A histidine on one helix of the target, a DNA-binding MurR/RpiR family transcriptional regulator from Hyphomicrobiales, lay at the heart of the site, where the CDR1 and CDR2 loops of a 126-residue nanobody met. CDR3 ran along the same helix and, together with the framework, also touched the target's N-terminal loop.

Target sequence: MPQHIRNLGSPPTSFEELKRAIACRNVTFPLRVENVAKRVLAKPELIAFGSTTAIASDCGVSVSTVMRFVAHIGFHDIAEARTIFRSELCRRQNFGKPNP

Starting nanobody: EVQLVESGGGLVQPGGSLRLSCAASGRTDNIVYMAWYRQAPGKGRELVAGIRSIGTTEYADSVKGRFTISRDNAKNTLYLQMNSLRPEDTAVYYCVARVVVIDEDDDTRYTFPDYWGQGTLVTVSS

Folding the sequences together gives this model.
């Protein structure tokens, strides 16, 4: 069996790690992918709960552009990416509650 | 298509340093992962270091603390700084890029083909 490149670089483990990586200009995204990035970083609920079709519609891009974004941020599919977006929304709910 | 050209290999004494470069050209905007692999005589190719397009890195245990991978986004160039070189680091070093390709006829289908450079020889010997 050929030993192919595995995805050996770890994807971001948190929404904050993802934001930091993007903000540090380590990546130059294609323009349409950049539009997805800006939208979903501002509204993490888009990836947390939306279908790829719904995300694409909201961002004004194709489904393939959404999938390219997911690949560019280090995930094999959107289900993997959703984990860190859903975790961020849970973090926000917990910090926003008056009962620590 | 992506084309990769490595440079910077050579002969160096144990304990010395080398810096490898890999210039990427072609349709580089869909590169999602780049890495250095190496192949010693009589052995298979093994990962040395990898970097994702968002900048996160990974290293083989045998090179941690000695080698540093980096990428210059403006030049589409991948680097490997190799310090404290040992004879067992002698190998042909290959640059590799993984690209995301979306099917033109079915945008829910995509693949991650790999493109390889021709390699650059590093020899660590007294």
């Amino acid at each position: 069996m050929p030993q192919h490149i595995r995805n050996l670089g770890s994807p971001p483990t948190s929404f904050e790690e993802l934001k930091r990586a993007i903000a540090c200009r380590n990546v130059t995204f294609p323009l349409r992918v950049e539009n997805v990035a800006k939208r979903v970083l501002a509204k993490p609920e888009l990836i947390a709960f939306g279908s790829t079709t719904a995300i694409a519609s909201d961002c004004g891009v194709s489904v393939s552009t959404v999938m390219r974004f997911v690949a560019h941020i280090g995930f094999h599919d959107i289900a993997e990416a959703r984990t860190i977006f859903r975790s961020e929304l849970c973090r926000r709910q917990n910090f926003g509650k008056p009962n620590p | 298509e992506v084309q990769l050209v490595e440079s910077g290999g050579g002969l160096v004494q144990p304990g010395g340093s080398l810096r490898l470069s890999c210039a990427a050209s072609g349709r580089t905007d869909n590169i999602v992962y780049m890495a250095w692999y190496r192949q010693a005589p009589g052995k298979g190719r093994e990962l040395v270091a990898g970097i994702r397009s968002i900048g996160t890195t990974e290293y083989a245990d045998s090179v941690k603390g000695r080698f540093t991978i980096s990428r210059d986004n403006a030049k589409n160039t991948l680097y490997l700084q190799m310090n404290s070189l040992r004879p067992e680091d002698t190998a042909v070093y290959y640059c590799v890029a993984r690209v995301v390709v979306i099917d033109e006829d079915d945008d829910t289908r995509y693949t991650f083909p790999d493109y390889w450079g021709q390699g650059t020889l590093v020899t660590v010997s007294s």

Nothing was measured at the bench: the structures were predicted, and each effect was judged from the computed interface. Residues are numbered sequentially along each chain, not by an antibody scheme. Those of the target are marked as such, like the histidine, target H72; all others belong to the nanobody. Each mutant was built from and compared with the reference, the best design up to that point.

## Mutant 1: Y33L and R98P

Binding after Y33L and R98P was predicted to be weaker. Y33 in CDR1 had rested against target I5 and L8, while R98 in CDR3 had hydrogen-bonded to target N7 and the backbone of target I5. The mutant could not be placed reliably. Proline donates no hydrogen bonds and constrains the backbone, a plausible cost, although the two substitutions were not separated. The starting design remained the reference.

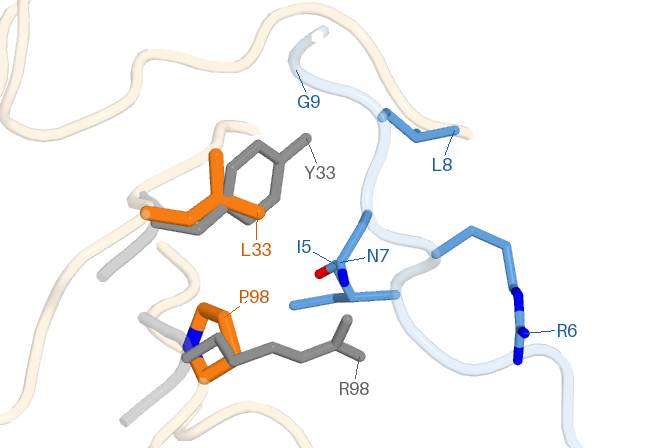
R98P and Y33L laid onto the earlier pose near target I5, N7 and L8, with old side chains gray, new ones orange and target residues blue. These views use one predicted model apiece and draw its polar contacts as dashes; some don't hold up in repeat predictions, and the text doesn't count them.

## Mutant 2: Y110Q

With Y110Q, the nanobody was predicted to grip the target better. Glutamine at this CDR3 position did what tyrosine had done, lying against target M67 and hydrogen-bonding to the backbone of target H76. The differences arose elsewhere: N30 gained a hydrogen bond to target R68, and N73 one to the backbone of target T28, although R52 lost its packing against target G9 and R27 approached the like-charged target R68. The smaller side chain may have let the interface settle differently. This mutant became the reference.

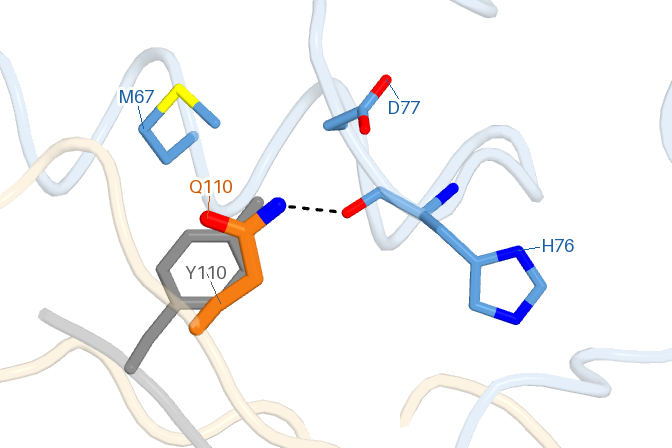
Y110Q beside target M67, H76 and D77.

## Mutant 3: V32M and I54Q

Against the reference, V32M with I54Q was expected to lose heavily on binding. V32 in CDR1 had touched target A71 and H72, and I54 in CDR2 had nestled among target P12, A21, F29 and I73. No dependable complex emerged. A polar amide probably suited that hydrophobic pocket poorly, and methionine may have been too long for position 32.

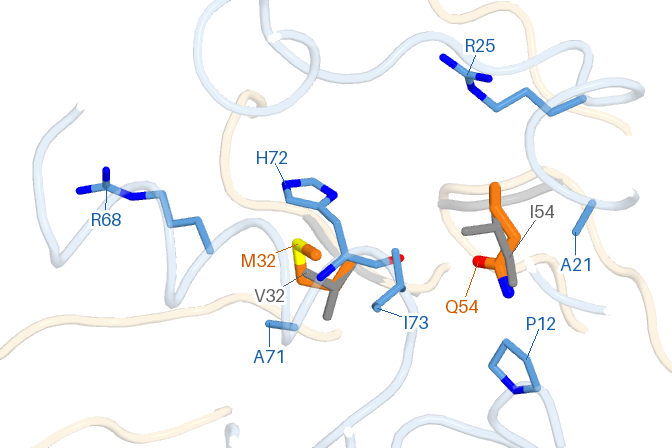
I54Q and V32M laid onto the earlier pose, with target P12, A21, A71, H72 and I73.

## Mutant 4: R98T

The R98T mutant lost to the reference by a wide margin on predicted affinity. R98 had lain along target N7 and L8, and with threonine the binding mode became uncertain. Since this substitution stood alone, it showed that position 98 mattered, perhaps because a short side chain could not reach the target's N-terminal loop.

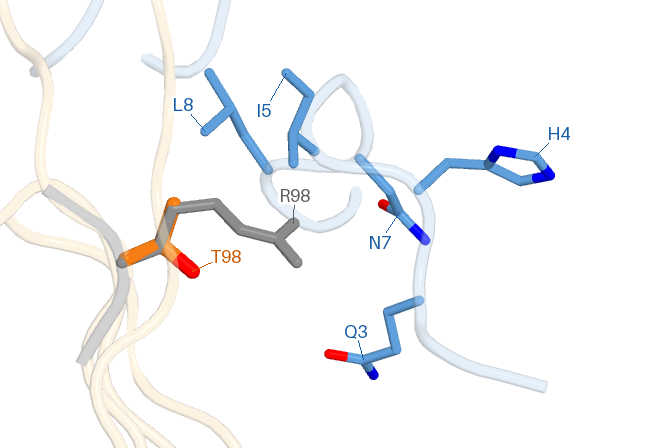
R98T superimposed on the earlier pose near target I5, N7 and L8.

## Mutant 5: R52Y and S53T

Introduced into the reference, R52Y and S53T produced a large loss in computed binding. In CDR2, R52 had only grazed the target, whereas S53 had sat against target H72 and hydrogen-bonded to it. The mutant's position was too uncertain to interpret. Threonine keeps a hydroxyl, but its extra methyl group might have crowded the histidine; the tyrosine ring could equally have been responsible.

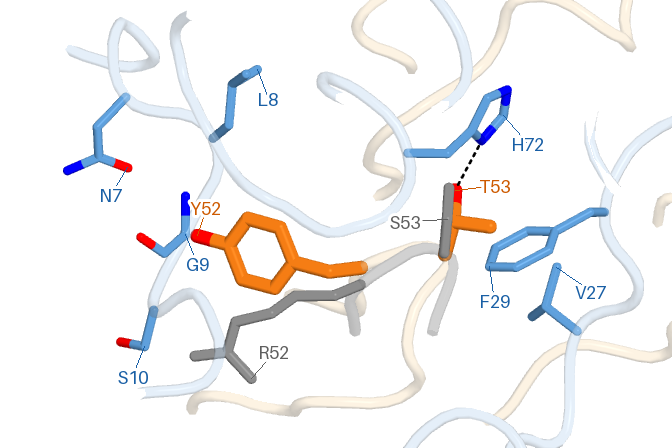
R52Y and S53T with target L8, G9, S10, F29 and H72.

## Mutant 6: Y33V and F112W

Modelled binding after Y33V and F112W was about the same. Valine packed against target I5 and L8, where tyrosine had only brushed the leucine, and tryptophan in CDR3 kept phenylalanine's contacts with target A71 and H76. L47, R52 and E58 also gained contacts with target L8. The added contacts brought no net advantage, and neither substitution was kept.

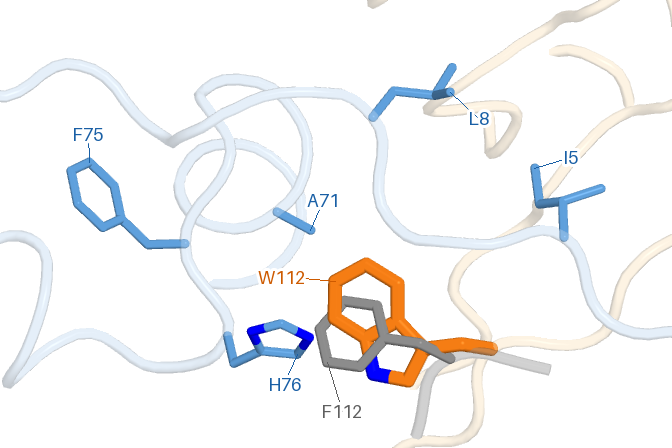
F112W among target I5, L8, A71, F75 and H76.

## Mutant 7: I102R

With I102R, the predicted grip on the target was worse. I102 in CDR3 had leaned on target S64 and R68, but arginine kept only the serine contact. R27 no longer sat close to target R68, yet that relief did not compensate. Trading hydrophobic packing for a positive charge near a target arginine was a likely cause.

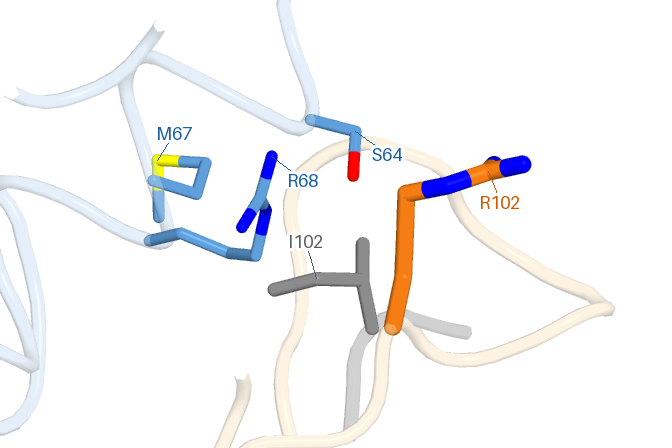
I102R beside target S64, M67 and R68.

## Mutant 8: N30G and I54N

N30G with I54N was expected to fall far behind the reference on binding. The substitutions removed the CDR1 side chain that hydrogen-bonded to target R68 and the isoleucine that filled the hydrophobic pocket, leaving no convincing docked structure. As in mutant 3, a polar residue at 54 accompanied a large loss, but again a second substitution could have contributed.

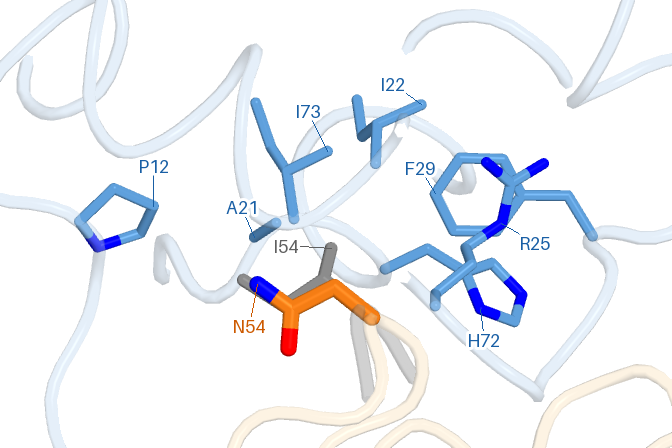
I54N laid onto the earlier pose among target P12, A21, F29 and I73.

## Mutant 9: N30D and D107E

Against the reference, the mutant carrying N30D and D107E won on predicted affinity. Aspartate at 30 turned the hydrogen bond with target R68 into a salt bridge, adding a complementary charge with little change in shape. In CDR3, the longer glutamate at 107 kept the contact with target V63 and reached target S64 with a hydrogen bond. Framework R45 also met target P2. Either substitution could have supplied the gain, and both passed into the new reference.

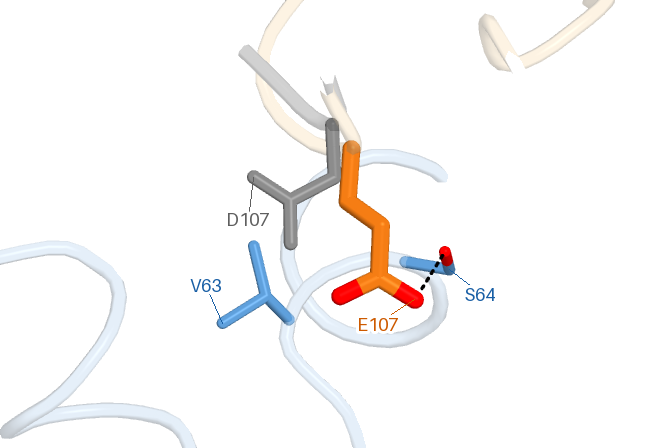
D107E beside target V63 and S64.

## Mutant 10: R52V

Placed in the reference, R52V produced a loss in modelled binding. By now R52 lay against target G9 and hydrogen-bonded to the backbone of target S10. Valine scarcely reached this loop, and contacts also disappeared between the framework and target P2 and between Q110 and target M67. The loop's backbone appeared to favor a long hydrogen-bond donor.

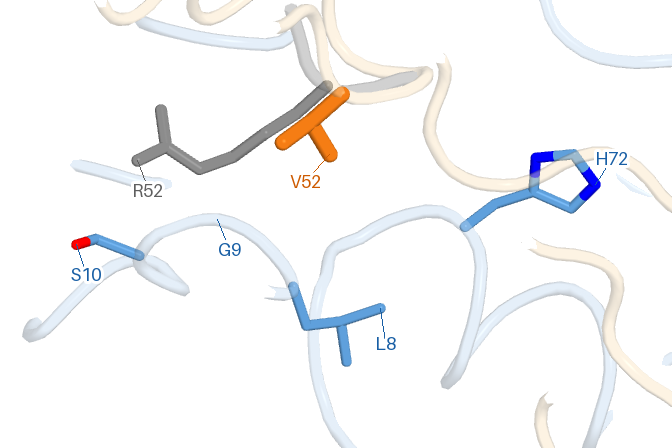
R52V with target L8, G9, S10 and H72.

## Mutant 11: S53G and T108Y

Binding after S53G and T108Y was computed to be weaker. Glycine gave up serine's hydrogen bond to target H72 and most of its contact with target F29 and H72. Tyrosine at 108 in CDR3 packed against target V63, which threonine had hardly touched, but E107 lost its bond to target S64 and the framework left target P2. The missing hydroxyl offered one explanation, and displacement by the bulky ring another.

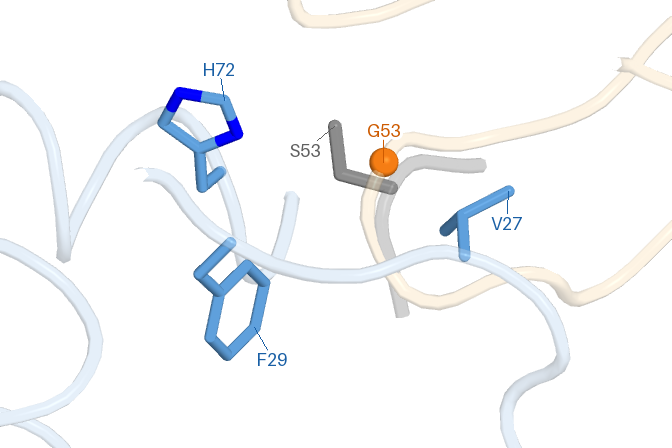
S53G near target V27, F29 and H72.

## Mutant 12: I31L

With I31L, the nanobody was predicted to hold the target less well. Both isoleucine and leucine at this CDR1 position made only glancing contact with target H72, so the contacts did not explain the result.

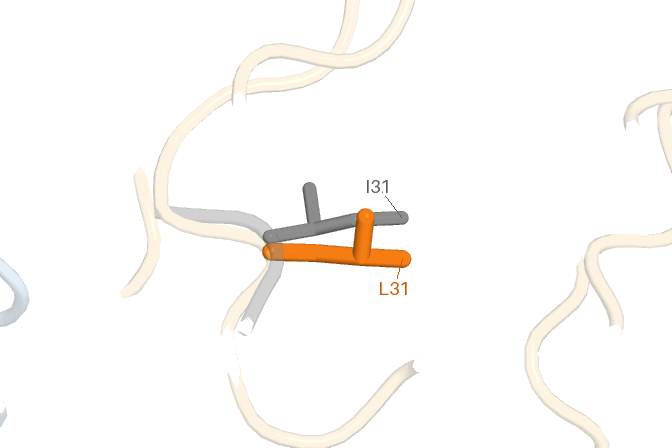
I31L, with no target residue close enough to be drawn.

## Mutant 13: D30P

Against the reference, D30P was expected to lose badly on binding. It removed the salt bridge to target R68, and the nanobody no longer adopted a trustworthy pose. This supported a role for the charge pair, although proline could also have distorted CDR1.

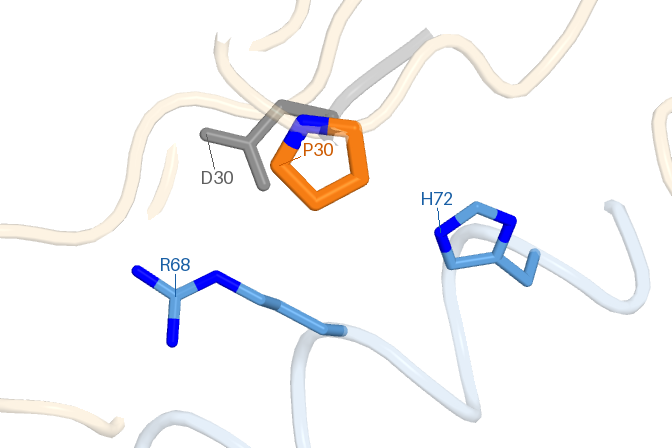
D30P superimposed on the earlier pose near target R68 and H72.

## Mutant 14: Q110M and D114I

The mutant with Q110M and D114I beat the reference on computed affinity. Methionine surrendered glutamine's hydrogen bond to the backbone of target H76 but extended the packing from target M67 to target V70 and A71. At 114, also in CDR3, isoleucine replaced a carboxylate against target I5, while W116 lost contact with target P2. Both substitutions matched nonpolar side chains to nonpolar surfaces, the probable source of the gain, though their shares were unknown. This mutant became the reference.

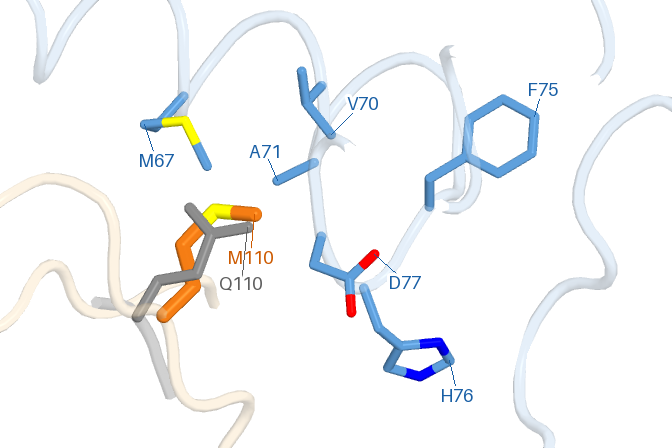
Q110M with target M67, V70, A71 and H76.

## Mutant 15: R52F and T108S

Introduced into the reference, R52F and T108S reduced predicted binding. Phenylalanine lay against target L8 and G9 but could not replace arginine's hydrogen bond to the backbone of target S10. Serine largely lost the packing that T108 now made with target T52 and M67. Elsewhere, Y33 left target L8 and I102 gained target S64. The result agreed with a preference for arginine at 52, without excluding a cost at 108.

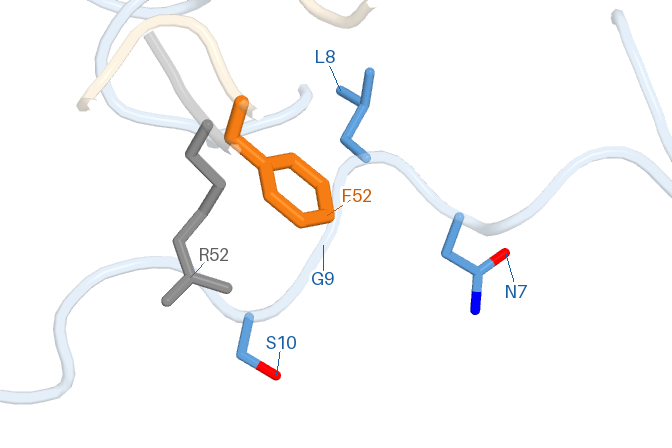
R52F beside target N7, L8, G9 and S10.

## Mutant 16: I102L and M110P

Binding after I102L and M110P was expected to be weaker. Leucine kept the contact with target R68 and added target S64, whereas proline retained target M67 but lost target V70 and A71. E107 also slipped from target V63, although R98 and F112 gained contacts on the target's N-terminal loop. The short, rigid proline seemed the likelier cause, but it was not tested alone.

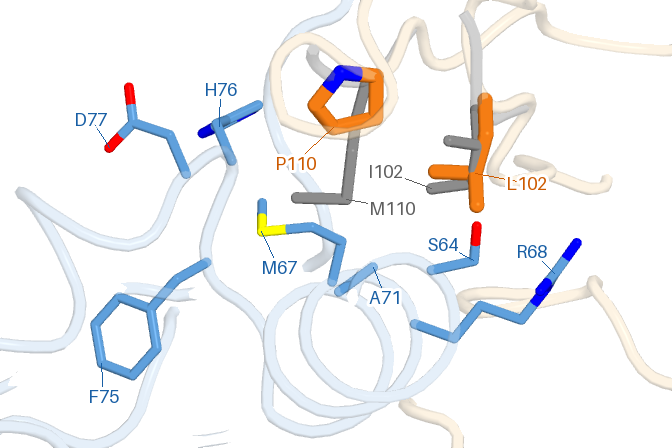
M110P and I102L with target S64, M67, R68 and A71.

## Mutant 17: I31N and Y33N

With I31N and Y33N, the modelled grip was far worse. I31 had barely met target H72, Y33 had covered target L8 and G9, and the mutant could not be positioned with confidence. Valine had been tolerated at 33 in mutant 6, so hydrophobic character may have mattered more there than the ring. Position 31, sensitive even to leucine, could also have accounted for the loss.

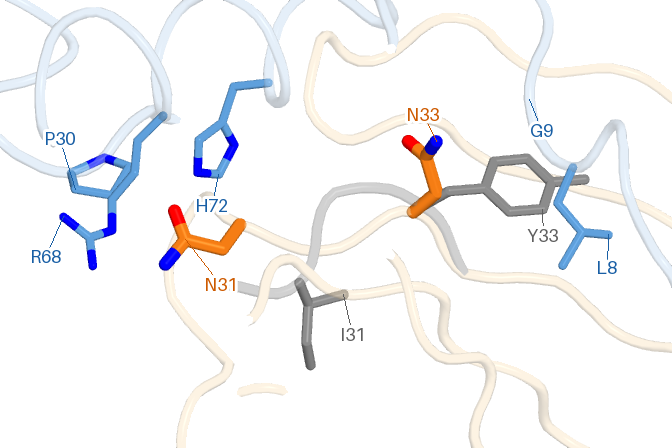
Y33N and I31N laid onto the earlier pose near target L8, G9, P30 and H72.

## Mutant 18: I51V and E107R

Against the reference, I51V with E107R was predicted roughly to tie on binding. Either residue at 51 in CDR2 only skimmed target V27. Arginine at 107 lost glutamate's hydrogen bonds to target S64 and most of its contact with target V63. Those interactions therefore seemed dispensable, indirectly suggesting that N30D had mattered more in mutant 9. The reference was retained.

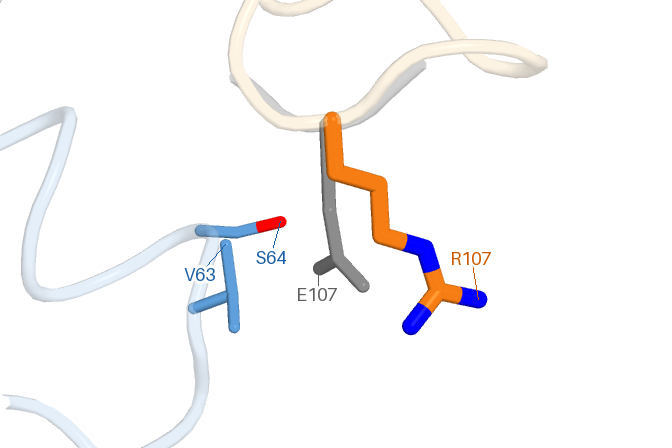
E107R beside target V63 and S64.

## Mutant 19: V32M and M110Y

The mutant with V32M and M110Y lost heavily to the reference on predicted affinity. Methionine at 32 still touched target A71, but neither it nor S53 packed against target H72. Tyrosine at 110 kept only target M67, and T108 left target T52. New contacts by R52, S53 and N73 did not compensate. Both larger side chains probably fitted the helix less closely, consistent with the earlier loss involving V32M and the earlier gain on replacing Y110.

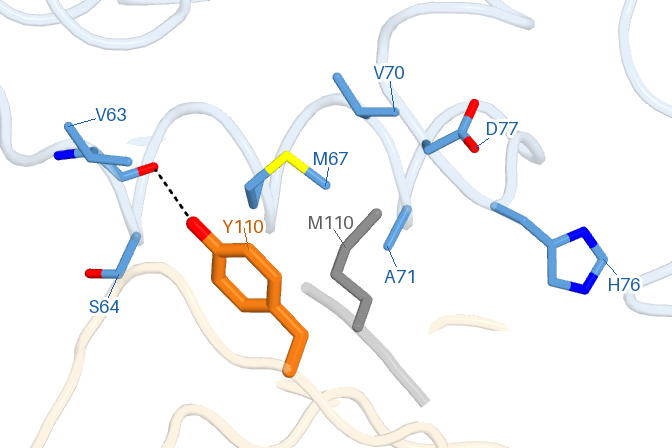
M110Y with target M67, V70, A71 and H76.

## The resulting design

The best design overall was mutant 14, which differed from the start by N30D, D107E, Y110M and D114I. Its predicted binding was far better than that of the starting nanobody, and its interface was modelled with confidence.

Final sequence: EVQLVESGGGLVQPGGSLRLSCAASGRTDDIVYMAWYRQAPGKGRELVAGIRSIGTTEYADSVKGRFTISRDNAKNTLYLQMNSLRPEDTAVYYCVARVVVIDEDDETRMTFPIYWGQGTLVTVSS

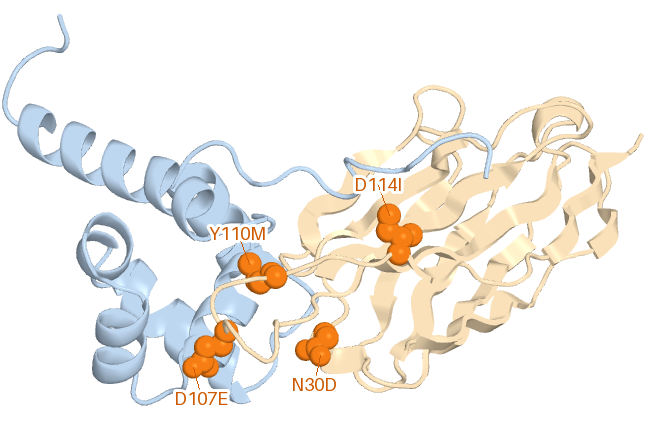
The whole final complex, with the target pale blue, the nanobody pale orange and the side chains that differ from the start as orange spheres.

Along the target's helix, the predictions favored an aspartate at 30 opposite target R68, a compact valine at 32 and a small hydrogen-bonding serine at 53 around target H72, and a flexible, nonpolar methionine at 110 across target M67, V70 and A71. The neighboring pocket of target P12, A21, F29 and I73 appeared to need a hydrophobic residue such as I54. On the target's N-terminal loop, the predictions favored arginines at 52 and 98, which bonded to its backbone, and hydrophobic side chains at 33 and 114 beside target L8 and I5. The preferences at 32, 33, 53, 54 and 114, and for methionine at 110, rested on paired substitutions and were less certain. Positions 51, 107 and 112 tolerated the changes tried.

The predictions argued against proline at 30, 98 or 110, polar residues in the pocket, added bulk beside target H72, a positive charge at 102 near target R68, and the replacement of I31, R52 or R98.